Engineer: The target is the bacterial molybdopterin synthase sulfur carrier subunit: MLTSKVRLEFWMADRLGFDQPGPLILEEAVEEGESLRSLLNRLVARFSNFSEALFDPETQSLSSEVSILINNHINLSQGMDTKLQDGDKIVFLPILAGG

The starting minibinder is: MAEDEARRRALRLLRRLRRLARSLGDERSEAFLDNIAEQIEIFEEMVANYREDYGDTPEVEREIARMERRFYAHAMRQLREIERRLNA

Predicted structure:
């Protein structure tokens, strides 16, 4: 297989425009070493409603309402620049902004 | 600790609402509650991994407490919304 693939699980499907009880699950081809940022930029270009759900429109940074786990870990040092590998599982959990 | 109480409150409500939804035959509400239960499992595993990754320090425990407060506040909001629908 010449193309790496990752699994995306969005546990806030309603914010993405899907009326379903379970998560939205996608499998996406990625280039070897492609960053999480690059993948998300491609997704928002393809799915117009993803941008508002995943990014803060004023700062273009990741929304404070979402946490991203790669293989059930948070990578503080790399963040959005984390390099993706074949078989990675990327989970998006909704987090309510703190009061 | 307040974070532990928030978790216990959310789990108690989740359990009660799952029983209510089953007794009513409300399969869609059961599916939403199962979704929340799975989010809790994912979150708790992430917390365990976070401790393993970044150490058992006061700074790490403070960050975990902050994440727990935010996560369980969100979980409670979802549960209360489902509760309102089940009681409608």
């Amino acid at each position: 297989m010449l193309t790496s693939k990752v699994r995306l699980e969005f546990w806030m499907a309603d914010r993405l425009g899907f009326d379903q009880p379970g998560p939205l699950i996608l499998e996406e081809a990625v280039e070897e070493g492609e960053s999480l940022r690059s993948l998300l930029n491609r997704l928002v270009a393809r799915f117009s409603n993803f941008s508002e759900a995943l990014f803060d429109p004023e700062t273009q940074s990741l929304s404070s309402e979402v946490s991203i786990l790669i293989n059930n870990h948070i990578n503080l040092s790399q963040g959005m620049d984390t390099k993706l590998q074949d078989g990675d599982k990327i989970v998006f959990l909704p987090i309510l902004a703190g009061g | 600790m307040a974070e532990d109480e928030a978790r216990r409150r959310a789990l108690r409500l989740l359990r009660r609402l799952r029983r209510l939804a089953r007794s009513l035959g409300d399969e869609r509400s059961e599916a939403f509650l199962d979704n929340i239960a799975e989010q809790i499992e994912i979150f708790e595993e992430m917390v365990a991994n976070y401790r393993e990754d970044y150490g058992d320090t006061p700074e790490v425990e403070r960050e975990i407490a902050r994440m727990e407060r935010r996560f369980y506040a969100h979980a409670m909001r979802q549960l209360r919304e489902i509760e309102r629908r089940l009681n409608a």

Analyst: All structures and effects here are computed by a model that predicts and rates the interface, so none is a measurement.

Engineer: Do R28K and Y54W compromise predicted binding relative to the starting design?

Analyst: Yes, severely. Binder R28 forms a salt bridge with target D19, which the shorter lysine only grazes. Y54 hydrogen-bonds to the backbone of target I74 and L76. Tryptophan still rests against L76 but, lacking the hydroxyl, makes neither bond. Either loss could matter, and the start remains the incumbent.

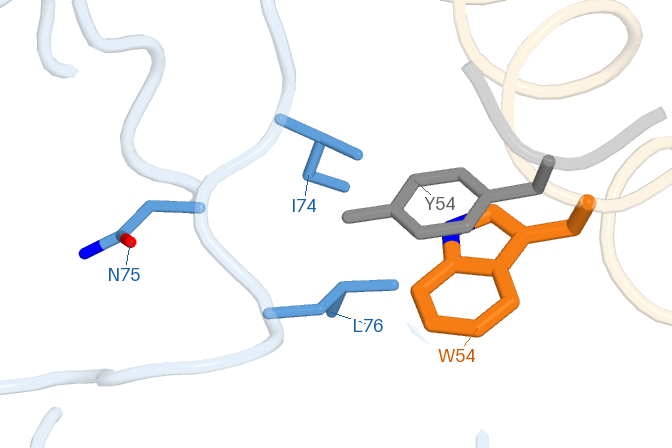
Binder Y54W beside target I74, N75 and L76, with the old side chain gray, the new one orange and the target's residues blue. The close-ups each come from a single predicted structure, whose polar contacts are dashed; the text follows the consensus of the predictions, so the two can differ.

Engineer: True or false: compared with the incumbent, A31S with E45D changes predicted binding very little.

Analyst: False; it deteriorates. Serine keeps alanine's contact with target P21, but aspartate, a carbon shorter than glutamate, hardly reaches target N72. Binder Y54 also loses both bonds to the target backbone, which may contribute.

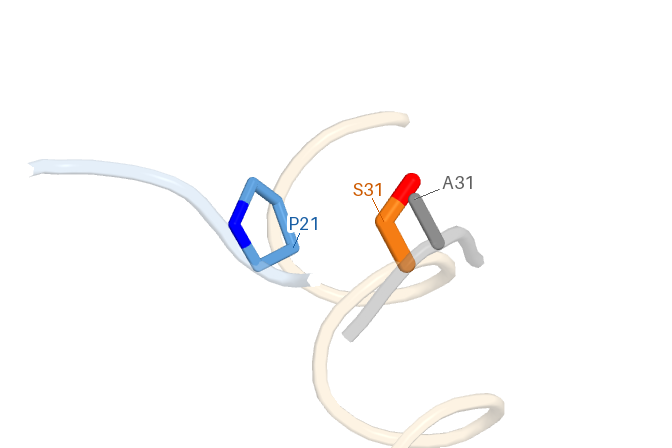
Binder A31S next to target P21.

Engineer: If the binder carried N49T and H74I, would its predicted binding get stronger?

Analyst: No, it would weaken. Threonine stays against target N72 and H73 but drops asparagine's hydrogen bond to the N72 backbone. Isoleucine trades histidine's contacts with target P94 and L96 for I95. Binder Y54 loses its hold too, and new contacts with target L96 apparently don't compensate.

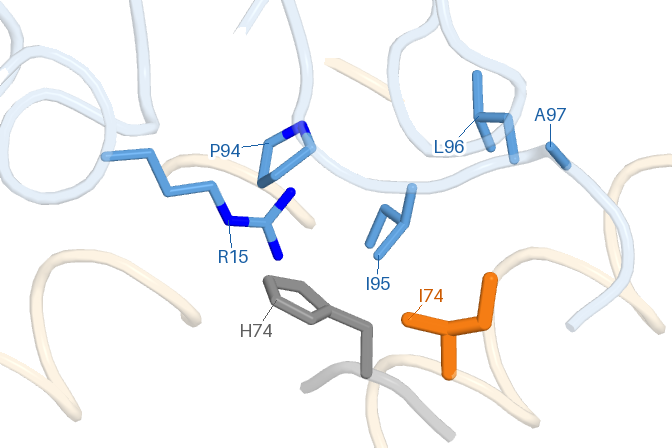
Binder H74I near target P94, I95 and L96.

Engineer: Against the incumbent, does the design with F32W and Y54W have improved binding?

Analyst: No, predicted binding declines. At binder position 32, tryptophan covers target Q20 and P21 as phenylalanine does. At 54 it again forfeits the backbone hydrogen bonds, the likelier cause.

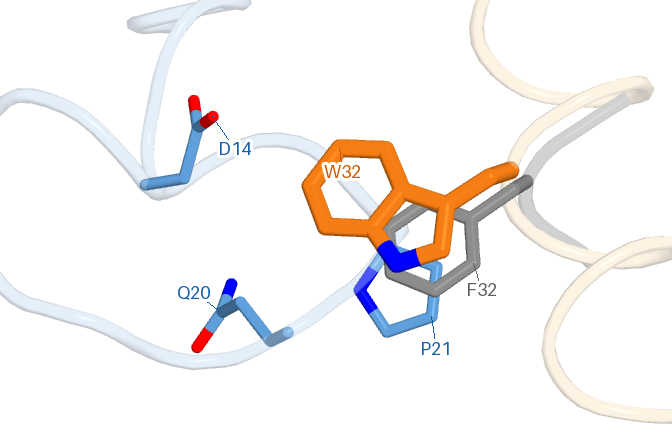
Binder F32W beside target Q20 and P21.

Engineer: Do Q39E and Y54K compromise binding?

Analyst: Yes, the model expects them to. Binder Q39 lies against target W11, L93 and P94, while glutamate keeps only W11, perhaps because a charge sits poorly on that nonpolar patch. Lysine loses tyrosine's hydrogen bonds and scarcely meets target L76.

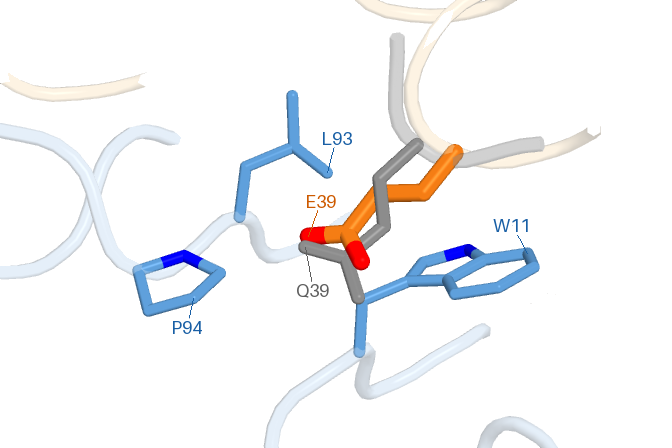
Binder Q39E with target W11, L93 and P94.

Engineer: True or false: A31Y with A73R changes predicted binding very little.

Analyst: False; it gets worse. Tyrosine extends from target P21 to G22, but binder R28 loses its salt bridge, and F32 and N35 each give up some contact. That suggests the ring crowds this target loop. Arginine at 73 loses alanine's faint touch on target L96.

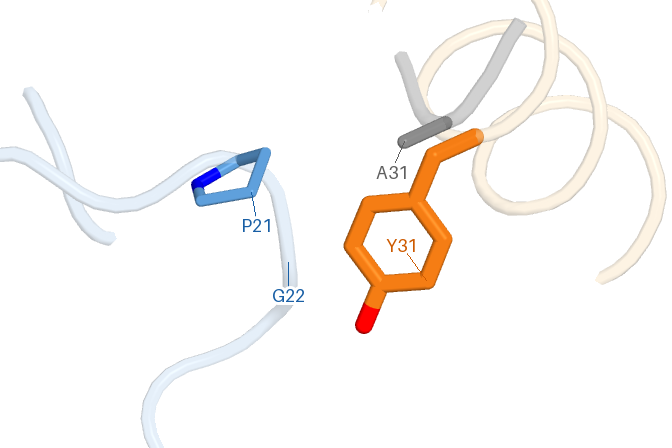
Binder A31Y against target P21 and G22.

Engineer: With R28E and A73G, would binding get stronger?

Analyst: No, it is predicted to weaken. Glutamate replaces the partner of target D19 with a like charge and makes no lasting contact. Glycine gives up only a marginal contact with target L96, though it can also destabilize a helix.

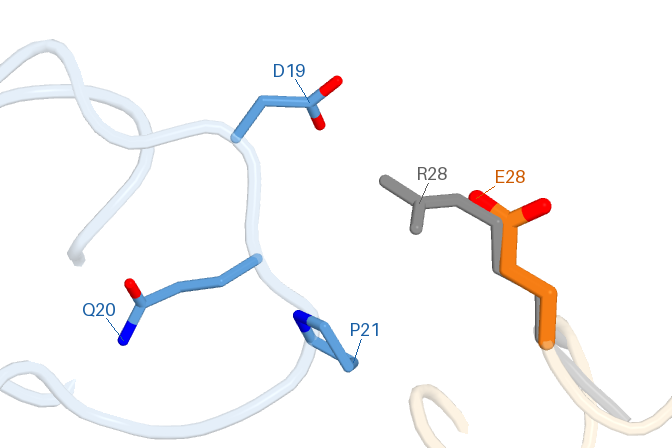
Binder R28E near target D19, Q20 and P21.

Engineer: Does the design with M46Y and Y54V improve on the incumbent?

Analyst: No, predicted binding falls sharply. Tyrosine at 46 keeps methionine's contacts with target L69 and I74 and adds L96. The short valine at 54, however, loses both the hydrogen bonds and the packing on target L76. Either mutation may contribute to the size of the drop.

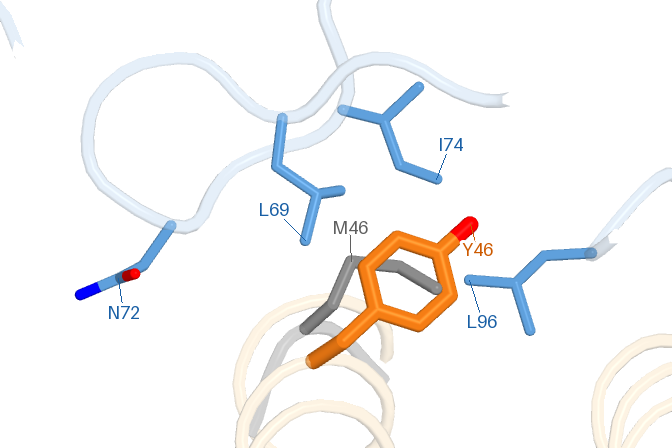
Binder M46Y among target L69, N72, I74 and L96.

Engineer: Do R18L and E81A compromise binding?

Analyst: No, the prediction roughly matches the incumbent, which stays. These binder positions, on the first and third helices, make no consistent target contact before or after.

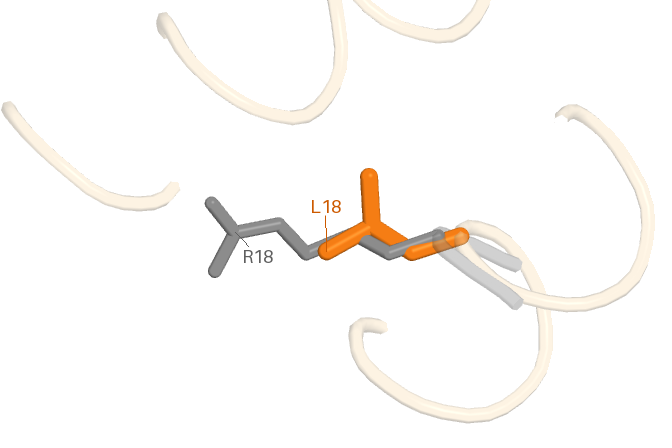
Binder R18L, with no target residue close enough to draw.

Engineer: True or false: F32M with R70A changes predicted binding very little.

Analyst: True. Methionine keeps target P21 and lets go of Q20. Alanine loses arginine's hydrogen bonds to the backbone of target S64 and L96, and most of its packing. Those contacts may be dispensable, or the mutations may offset each other. Neither is kept.

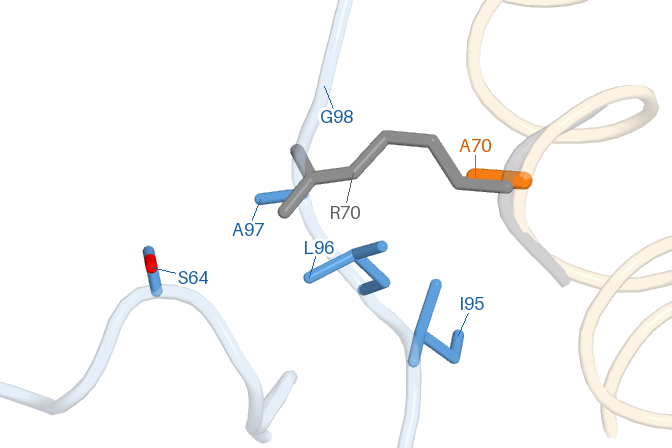
Binder R70A near target S64, I95, L96 and A97.

Engineer: If the binder carried F32H and Q39N, would binding get stronger?

Analyst: No, the model has it weakening. The more polar histidine leaves target Q20 and P21. Asparagine keeps target W11 but seems too short to reach L93 and P94 as glutamine does.

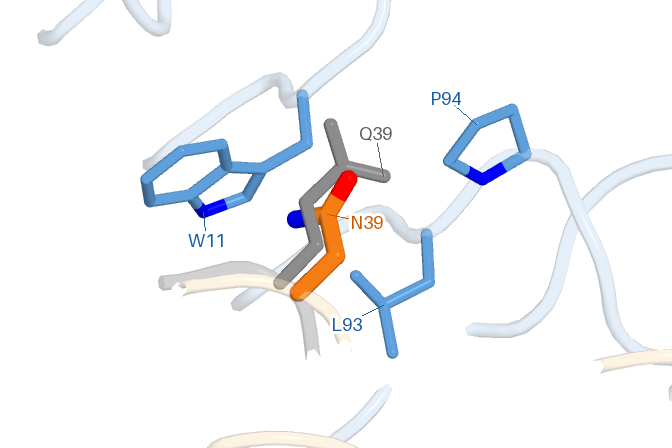
Binder Q39N with target W11, L93 and P94.

Engineer: Does the design with F32L and F43V have improved binding?

Analyst: Yes, predicted binding improves, making this the new incumbent. Leucine keeps a nonpolar contact with target P21 while releasing Q20, and valine only brushes target L93, where phenylalanine packed. Binder Y50 gains target I74, and binder H74 loses target L96. Smaller side chains might let the second helix settle better, but the contacts don't explain the gain.

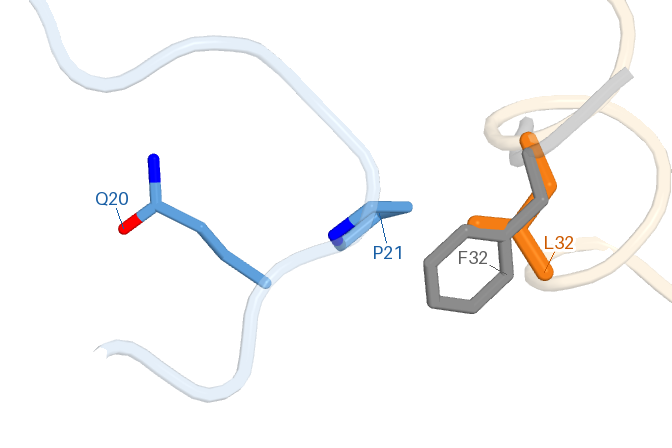
Binder F32L beside target Q20 and P21.

Engineer: Do R28H and E38L compromise binding relative to this incumbent?

Analyst: Yes, in the prediction they do. Histidine touches target P21 instead of pairing with D19. Leucine lies against target W11 as glutamate does. Binder Y54's hydrogen bonds also vanish, so both ends of the interface lose polar contacts.

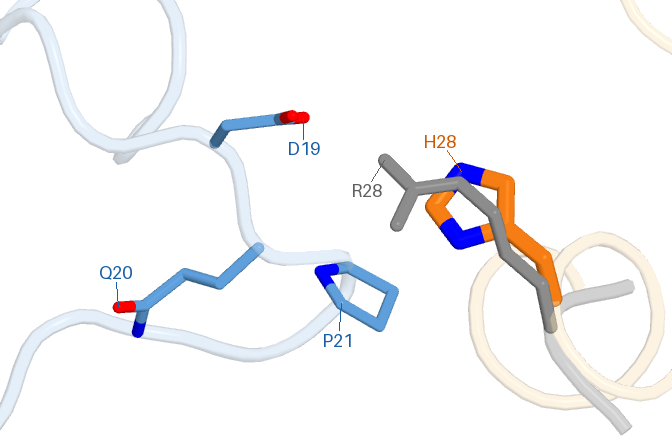
Binder R28H near target D19, Q20 and P21.

Engineer: True or false: F71H with H74Y changes predicted binding very little.

Analyst: False; it improves. Binder F71 has no stable target contact, whereas histidine hydrogen-bonds to target S67 and nestles against L93 and I95. At 74, histidine touches only target P94, while the larger tyrosine spans P94, I95 and L96. Binder R70 and A73 also make new contacts with L96. Better coverage by the third helix plausibly outweighs binder R77 approaching the like-charged target R15. Both mutations join the incumbent.

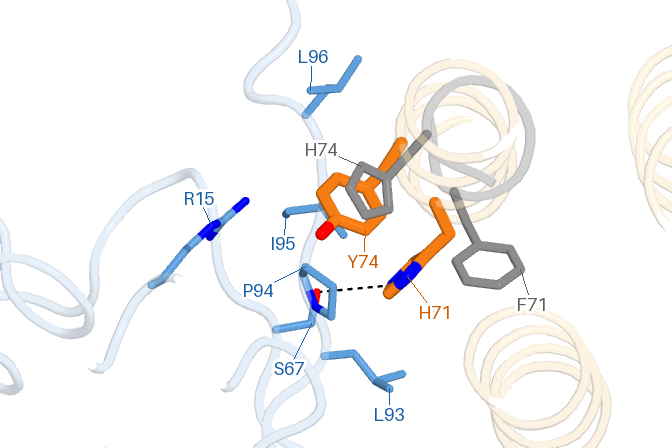
Binder H74Y and F71H with target R15, S67, L93, P94, I95 and L96.

Engineer: With L32Y and M46I, would binding get stronger?

Analyst: No, it is expected to weaken greatly. Tyrosine adds target Q20 to leucine's P21 contact, and isoleucine meets target L69 and I74 as methionine does. Binder H71 loses its bond to target S67. The branched isoleucine may fit less easily than flexible methionine, but the contacts hardly account for so large a fall.

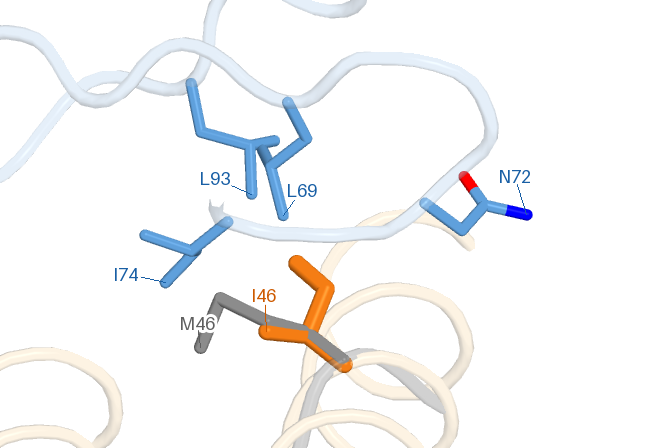
Binder M46I among target L69, N72, I74 and L93.

Engineer: Does the design with E38K and Y50W improve on the incumbent?

Analyst: No, predicted binding is on a par, so the incumbent stands. Lysine rests on target W11 as glutamate does, suggesting that the sign of this charge matters little. Tryptophan adds target I74 to tyrosine's L76 contact without evident benefit.

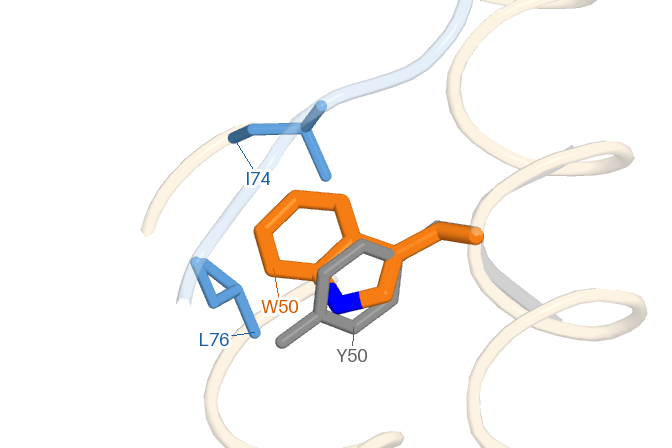
Binder Y50W beside target I74 and L76.

Engineer: Do R28W and E38V compromise binding?

Analyst: Yes, computed binding drops. Tryptophan spreads over target D19, Q20 and P21 but cannot form arginine's salt bridge. Valine keeps the contact with target W11. Binder Y54 loses its hydrogen bonds again, and the extra surface apparently doesn't make up for these losses.

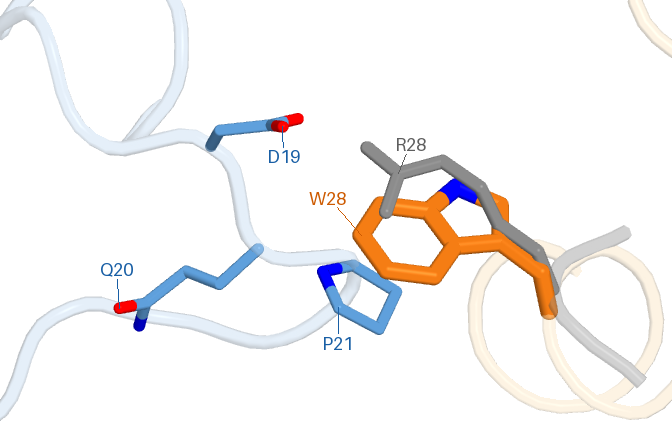
Binder R28W against target D19, Q20 and P21.

Engineer: True or false: I42T with Y74L changes predicted binding very little.

Analyst: False; it deteriorates. Binder I42 bridges target W11 and L93, while the smaller, polar threonine holds only L93. Nearby, binder Q39 loses a hydrogen bond to the W11 backbone. Leucine keeps tyrosine's contacts with target P94, I95 and L96, so I42T is the more visible suspect, though it isn't tested alone.

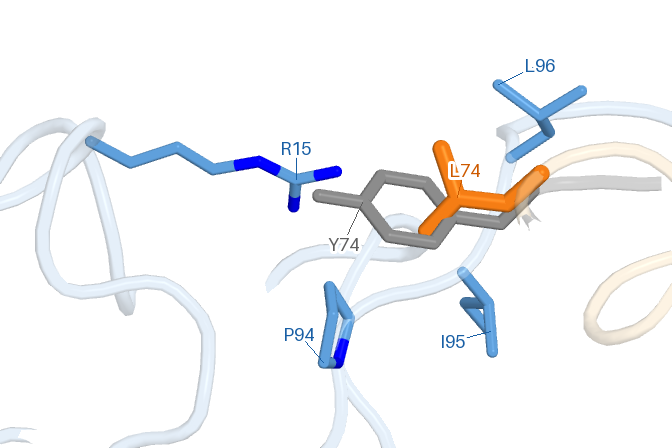
Binder Y74L near target P94, I95 and L96.

Engineer: Which design is best overall?

Analyst: The one with F32L, F43V, F71H and H74Y. It is predicted to bind far better than the start, with a confidently modelled interface: MAEDEARRRALRLLRRLRRLARSLGDERSEALLDNIAEQIEIVEEMVANYREDYGDTPEVEREIARMERRHYAYAMRQLREIERRLNA

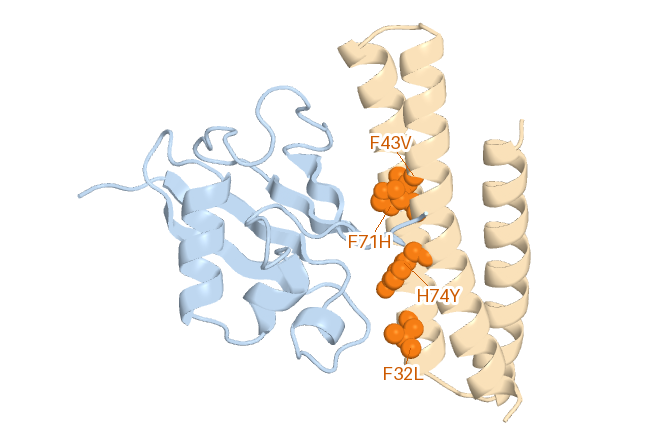
The final complex, with the target pale blue, the binder pale orange and the side chains that differ from the start as orange spheres.

Engineer: What does this target want from a binder?

Analyst: Mutations come in pairs, so single-position preferences are inferences. The predictions favor a polar anchor at each end of the binder's second helix: R28 pairing with target D19, and Y54 bonding to the backbone of target I74 and L76. Every design replacing either fares worse.

Between them, they favor a small residue at binder position 31 and leucine at 32 against target P21, the long neutral Q39 and nonpolar I42 against target W11, and flexible M46 against target L69 and I74. Binder E45 and N49 supply hydrogen bonds to target N72, and valine can replace the ring at 43. On the third helix, they favor H71 bonding to target S67 and Y74 covering target P94 through L96.

Binder positions 18, 38, 50, 70 and 81 appear more tolerant. The predictions argue against bulk at 31, shorter side chains at 39, 42 and 45, and trading the anchors' polar bonds for larger rings.